User: My target is a bacterial LytTR family transcriptional regulator, possibly just one domain of it.

Target sequence: MHSQYCTSGKIPGKVFIKDGERCWIVNPDEIFLLESERNYSRVYFQNNKPLVYKSLIAVEGRIDPSKFVRVNRRQIINLDFIKSTRMSPDSSMILILQNGATVEVSRRNVQRLKSVLSF

Starting minibinder: MSLEEVRRKFVWFLNRILAKADGLTPKPFTEDDKEFIERMERFARAFLRENPEAREDSLVKYFLKDIEEGKRAFEKWKAEQ

This is the structural model for those sequences.
């Protein structure tokens, strides 16, 4: 009838995330990785990784497209949360994120990403 | 106009235009993407008029290079419609 808890709504500059009975109101700038998992998107921030029933395209529409980079069909990263990088033997670049996860950047995008990150 | 603003626009350009060209997104090109590419080019040229030394800056060089790549990708898409 009336839901006063965990109710999704539009709060300016925030993303409401519900996963089962858990709810968060998240500043999108705190998200460091968005990852497609079948019909869901996994959203990484702080020590949390809730799974939301939205496509990666839909979640992409809620973030700043100048601070996040889509690196492949499954993954979007926050440029501010790259902890380190290394080059792999095939000249691709491996990004190491805040939680230790790795993301591969293809050779064609290495120089673009380096220029954006001011390596 | 600043290099930080250039960086932000380049990242936006990567996500909107080059992601489509490289198959990183299922979103298709649209006619509105032509105007977006032209707007980014106008921004980049204005920045260089104010900062001529920046044409050797790697961020600016790759942004200009990728604007041209985006134009080619858009025209290829348009020819296939």
């Amino acid at each position: 009838m009336h839901s006063q808890y965990c109710t999704s709504g539009k709060i300016p500059g925030k993303v409401f995330i519900k996963d089962g009975e858990r709810c968060w109101i998240v500043n999108p700038d705190e998200i460091f990785l968005l990852e497609s998992e079948r019909n869901y998107s996994r959203v990484y921030f702080q020590n949390n990784k809730p799974l939301v029933y939205k496509s990666l395209i839909a979640v992409e529409g809620r973030i700043d497209p100048s601070k996040f980079v889509r690196v492949n069909r499954r993954q979007i990263i926050n440029l501010d949360f790259i902890k380190s990088t290394r080059m792999s033997p095939d000249s691709s670049m491996i990004l190491i994120l805040q939680n230790g996860a790795t993301v591969e950047v293809s050779r064609r995008n290495v120089q673009r990403l380096k220029s954006v990150l001011s390596f | 106009m600043s290099l930080e603003e250039v960086r932000r626009k380049f990242v936006w350009f990567l996500n909107r235009i080059l992601a489509k060209a490289d198959g990183l997104t299922p979103k298709p090109f649209t006619e509105d993407d032509k105007e977006f590419i032209e707007r980014m080019e106008r921004f980049a040229r204005a920045f260089l008029r104010e900062n001529p030394e920046a044409r050797e800056d790697s961020l600016v060089k790759y942004f200009l290079k990728d604007i041209e790549e985006g134009k080619r990708a858009f025209e290829k898409w348009k020819a296939e419609q």

Where does the binder sit?

Model: Its first helix lies against target residues D64 to R70 and the target helix bearing R108, R112 and V116. The following binder loop reaches target I57, R70, N72 and R73, while binder helix 4 meets target Q111, R112, S115 and V116. All structures and outcomes here are computed, not measured.

User: Could you check whether W12R/L14I gives the target a stronger partner than the starting design?

Model: No, a much weaker one is predicted. In binder helix 1, W12 rests on target P65 and L14 on target R112. The mutant has no reliable pose, so losing the aromatic face against proline is only a possible cause.

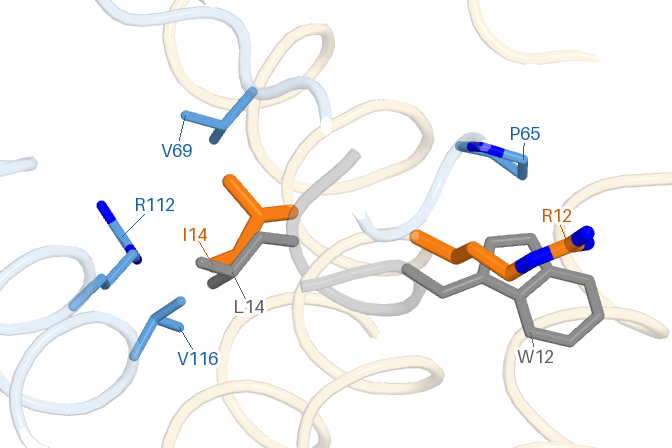
W12R/L14I near target P65, V69, R112 and V116, with old side chains gray, new ones orange and target residues blue. Each close-up shows one of several predicted models, with close polar atoms joined by dashes; some don't hold up in repeat predictions, and the text doesn't count them.

User: Give me a call on N15E/L24Y: keep, cut, or indifferent?

Model: Cut; predicted binding worsens sharply. Binder N15, in helix 1, hydrogen-bonds to the backbone of target P65, F68 and R70, while binder loop residue L24 touches target R70 and N72. The mutant cannot be placed confidently. Glutamate lacks the amide's hydrogen-bond donor, which may matter.

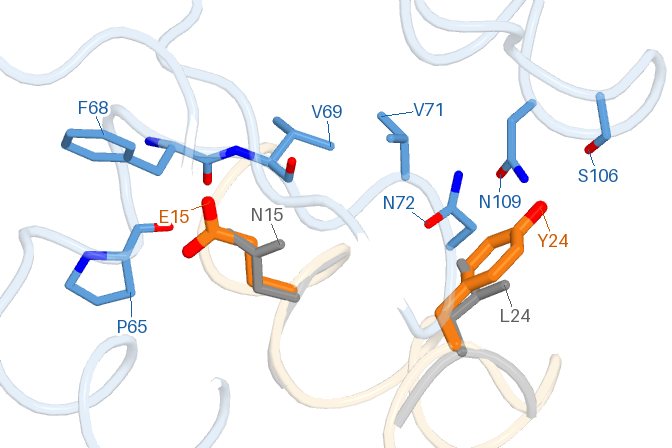
N15E/L24Y overlaid on the earlier pose, near target P65, F68 and N72.

User: Is R7V/K27M harmful or helpful to the complex?

Model: Very harmful, by prediction. Binder R7, in helix 1, hydrogen-bonds to the backbone of target V116, and binder loop residue K27 leans on target I57. Valine's side chain cannot make that bond, though the mutant's placement is too uncertain to confirm a cause.

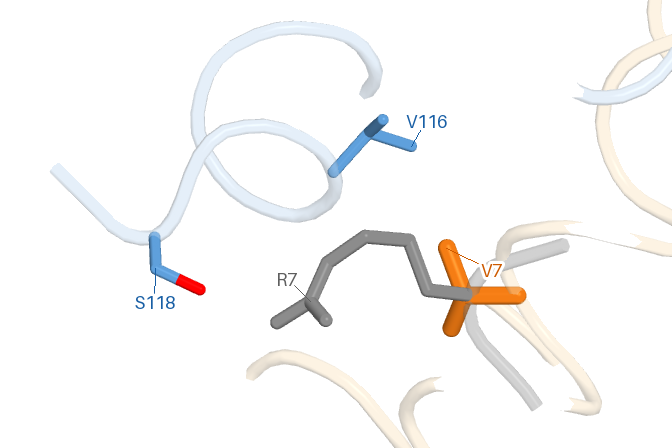
R7V overlaid on the earlier pose, near target V116 and S118.

User: Is S58I/Y62F deleterious to binding?

Model: Yes, it is predicted to be strongly deleterious. In binder helix 4, position 58 grazes target S115 either way, and F62 keeps tyrosine's contacts with target Q111 and S115. The contacts do not explain the drop.

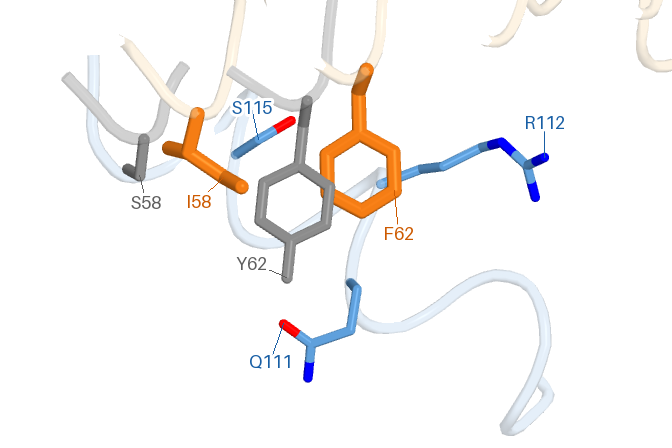
S58I/Y62F beside target Q111, R112 and S115.

User: Does D22E/G23R give the target a stronger partner?

Model: No, a far weaker one is expected. Binder D22 ends helix 1 with salt bridges to target R108 and R112, and the backbone of binder G23 bonds to target R73. No dependable pose emerges. A longer acid might fit poorly, and an added arginine might be repelled by this positive patch.

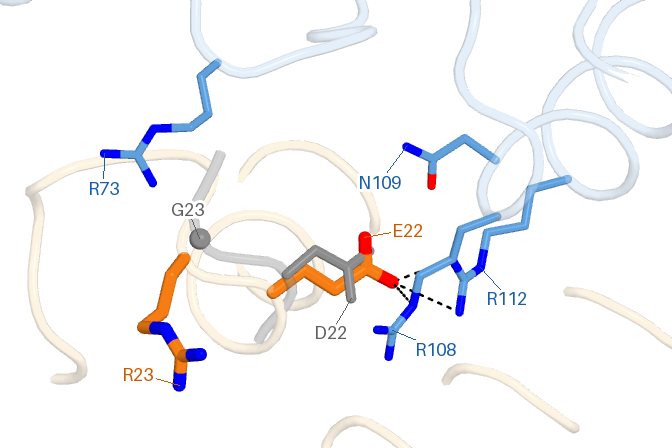
D22E/G23R near target R73, R108 and R112.

User: What about V11I/K27L: keep, cut, or indifferent?

Model: Keep; predicted binding improves, making this the best design so far. Binder I11, in helix 1, sits against target S66, L79 and V116 as valine does, and binder L27 retains the contact with target I57. Better hydrophobic packing could explain the gain, but neither substitution is tested alone.

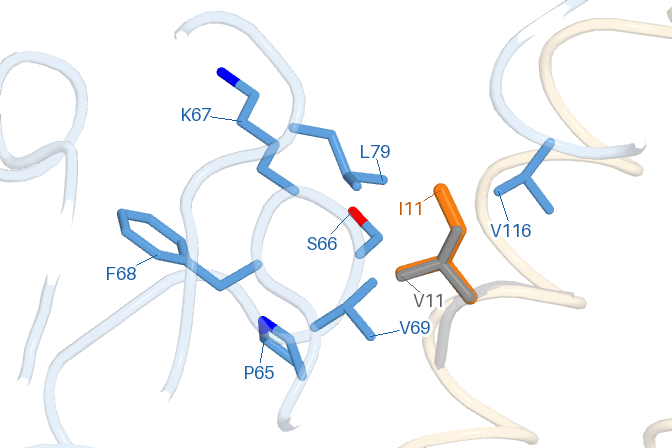
V11I among target S66, L79 and V116.

User: On that new background, is G23A/D66N harmful or helpful?

Model: Very harmful in the prediction. Binder G23 only brushes target R73 in this background, while binder D66, in helix 4, forms a salt bridge with target R112. The mutant's pose is unresolved, but asparagine removes the charge, and alanine may restrict the loop.

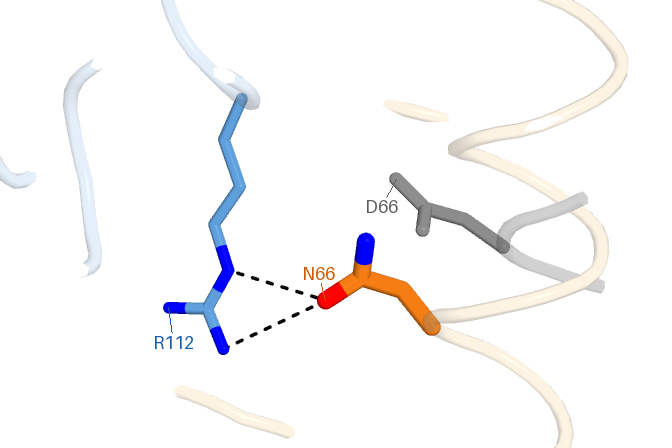
D66N beside target R112.

User: Is F10L/S58Y deleterious?

Model: Yes, computed binding falls steeply. Binder L10, in helix 1, still touches target V116, while binder Y58 finds no stable partner in place of serine's faint contact with target S115. Binder R7 and L59 lose their packing against target V116, and binder Y62 loses target Q111, suggesting a loosened patch.

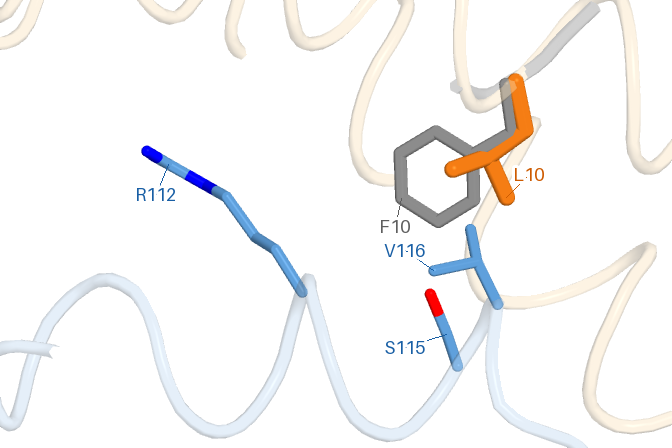
F10L near target R112, S115 and V116.

User: Could you check whether L18I/D57Y makes a stronger partner than the best design so far?

Model: Yes, a stronger one is predicted, so both substitutions join V11I/K27L. Binder position 18, in helix 1, goes from packing against target R112 to skimming it, and binder loop position 57 has no lasting target contact before or after. The contacts leave this gain unexplained.

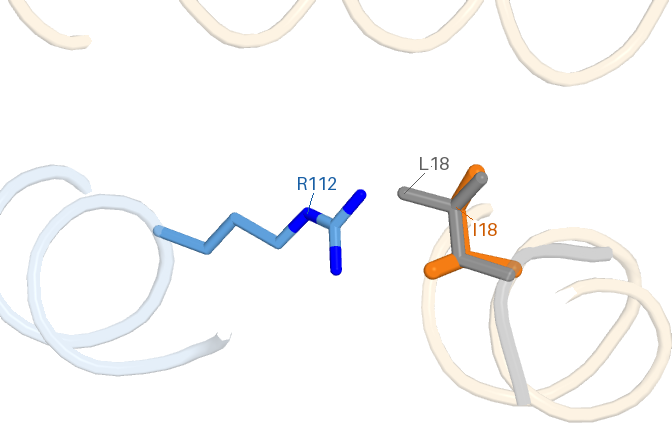
L18I beside target R112.

User: Your call on N15M/G23D: keep, cut, or indifferent?

Model: Cut; modelled binding worsens. Binder M15 gives up asparagine's backbone hydrogen bonds for packing against target E60, P65, F68, V69, R70 and I76. Binder D23 keeps the backbone bond to target R73 and adds a salt bridge. The new contacts may not repay the lost hydrogen bonds.

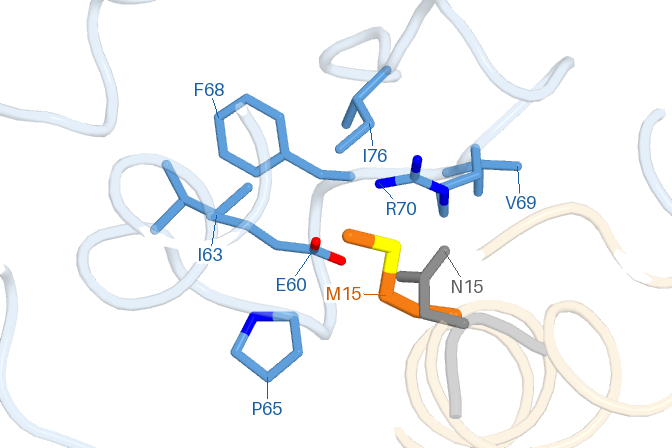
N15M among target E60, P65, F68, R70 and I76.

User: Does R8D/L24H harm or help the complex?

Model: It is predicted to harm it greatly. Binder position 8, in helix 1, still touches target S66, but now puts an acid near target D64. Binder H24 keeps its hold on target R70 while shifting from target N72 to R73. Hydrogen bonds from binder N15 to target R70 and binder G23 to target R73 disappear, suggesting a disturbed fit.

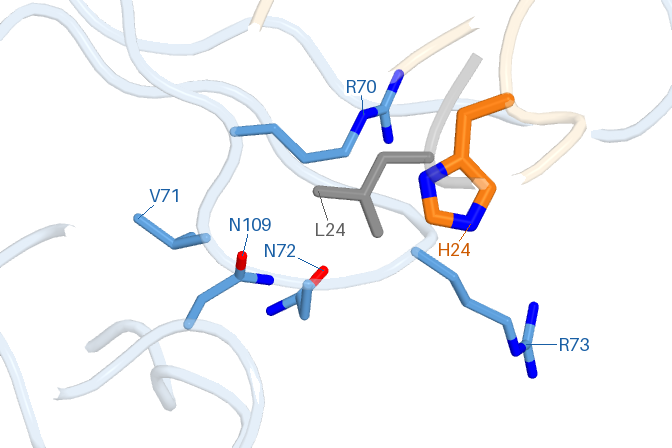
L24H near target R70, N72 and R73.

User: Is I11S/Y62N deleterious to binding?

Model: Yes, severely so in the prediction. Binder I11 nestles against target S66, L79 and V116, and binder Y62 covers target Q111 and S115. There is no trustworthy mutant pose, but smaller polar side chains would plausibly leave both patches underpacked.

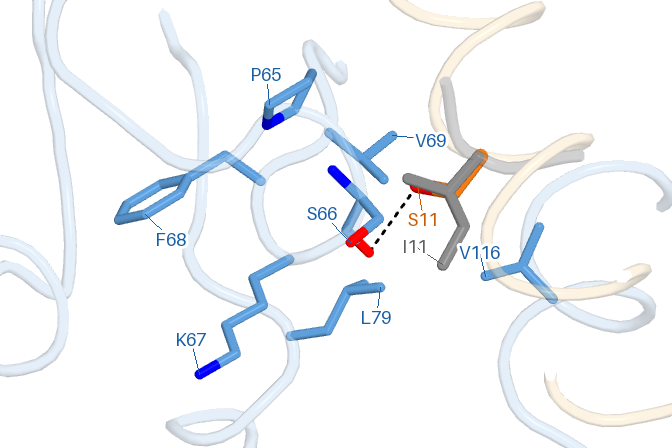
I11S among target S66, L79 and V116.

User: Does F10M/S58E make a stronger partner?

Model: No, a much weaker one is computed. Binder F10 lies against target V116, with binder S58 just reaching target S115. The mutant's arrangement is uncertain. Since F10L also belongs to a poor mutant, the ring may matter, but both mutants change position 58 too.

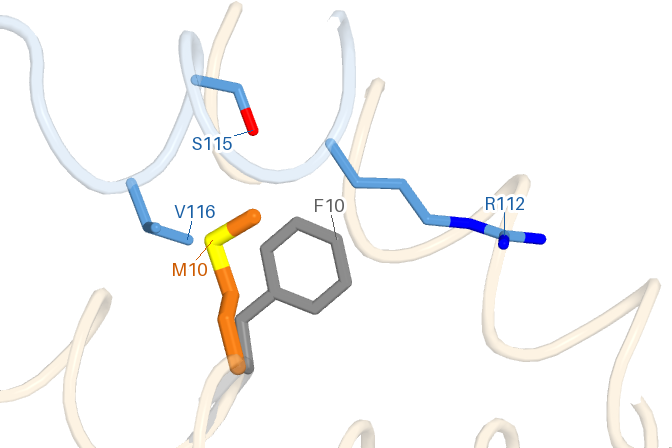
F10M overlaid on the earlier pose, near target R112, S115 and V116.

User: Keep, cut, or indifferent on T25E/Y62N?

Model: Cut; expected binding declines. Binder loop position 25 moves from target R70 to I57, and binder N62 replaces ring packing against target Q111 and S115 with a hydrogen bond to S115. Other contacts rearrange, with binder W12 losing target P65. The drop is milder than with I11S/Y62N, hinting that I11S adds harm there.

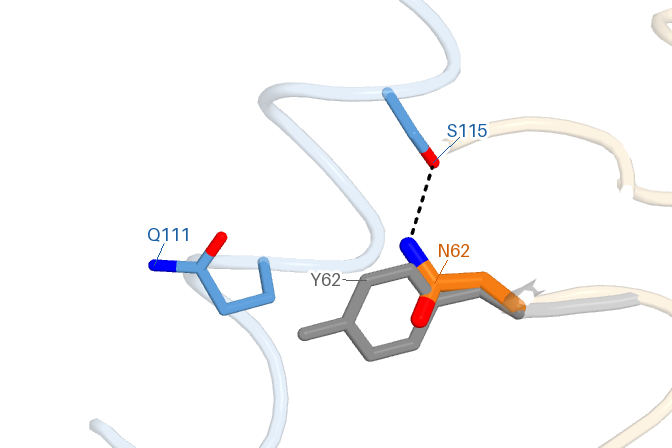
Y62N near target Q111 and S115, with the old binder overlaid on the new pose.

User: Is N15D/L24N harmful or helpful?

Model: Very harmful, as modelled. Binder N15 and L24 both hydrogen-bond to target R70, and the mutant has no convincing pose. Aspartate matches asparagine's size, but its side chain cannot donate to backbone carbonyls, and N24 gives up leucine's hydrophobic surface. Either could contribute.

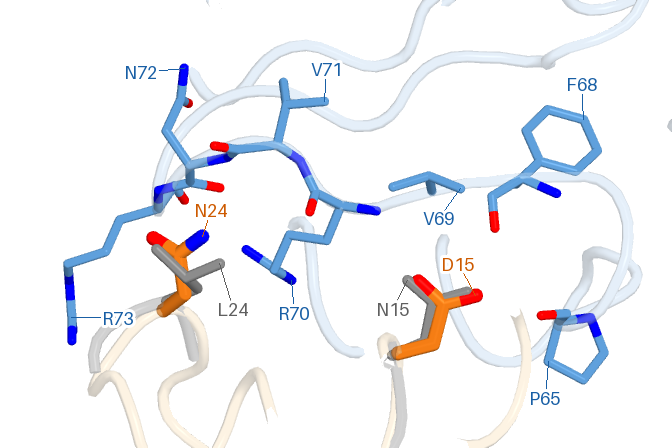
N15D/L24N overlaid on the earlier pose, near target P65, F68, R70 and N72.

User: Is F10Y/I11V deleterious?

Model: No, it is predicted to be advantageous, and both substitutions are kept. Binder Y10 preserves the ring contact with target V116, and binder V11, the starting residue again, still meets target S66, L79 and V116. Binder L24 stops packing against target R70 but keeps its backbone bond. These contacts offer no clear reason for the gain.

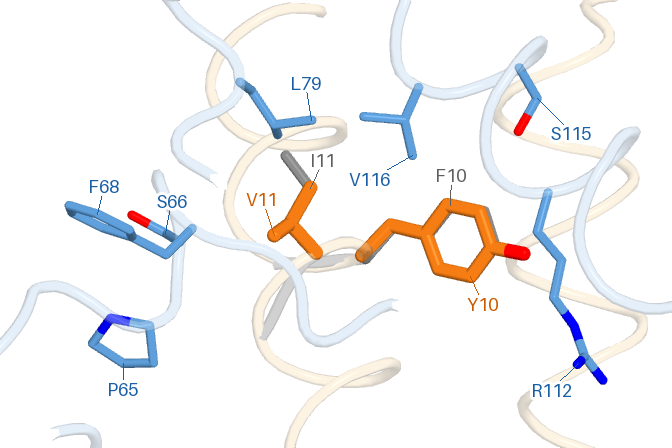
F10Y/I11V near target S66, L79 and V116.

User: Which design is best overall?

Model: The one carrying F10Y/L18I/K27L/D57Y, which is predicted to bind far better than the start.

Its sequence: MSLEEVRRKYVWFLNRIIAKADGLTPLPFTEDDKEFIERMERFARAFLRENPEAREYSLVKYFLKDIEEGKRAFEKWKAEQ

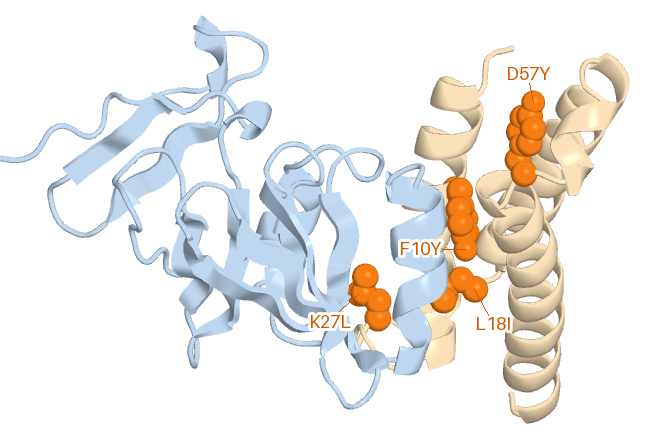
The final complex, with the target pale blue, the binder pale orange and the F10Y/L18I/K27L/D57Y side chains as orange spheres.

User: What does this target want from a binder?

Model: Substitutions come in pairs here, so individual preferences are inferences. The predictions favor asparagine at binder position 15, bonding to the backbone of target P65, F68 and R70, and aspartates at binder 22 and 66, facing the target's R108 and R112 patch. They favor valine or isoleucine at binder 11 against target L79 and V116, and tyrosines at binder 10 and 62 along the target helix. Binder R7, R8, W12, L14 and S58 are best retained, along with a loop carrying G23, L24 and, against target I57, L27. Binder I18 and Y57 are favored together despite little target contact.

The predictions disfavor mutants that replace the amide at binder 15, alter those aspartates, remove aromatic rings from the interface, make position 11 polar or change loop positions 23 and 24.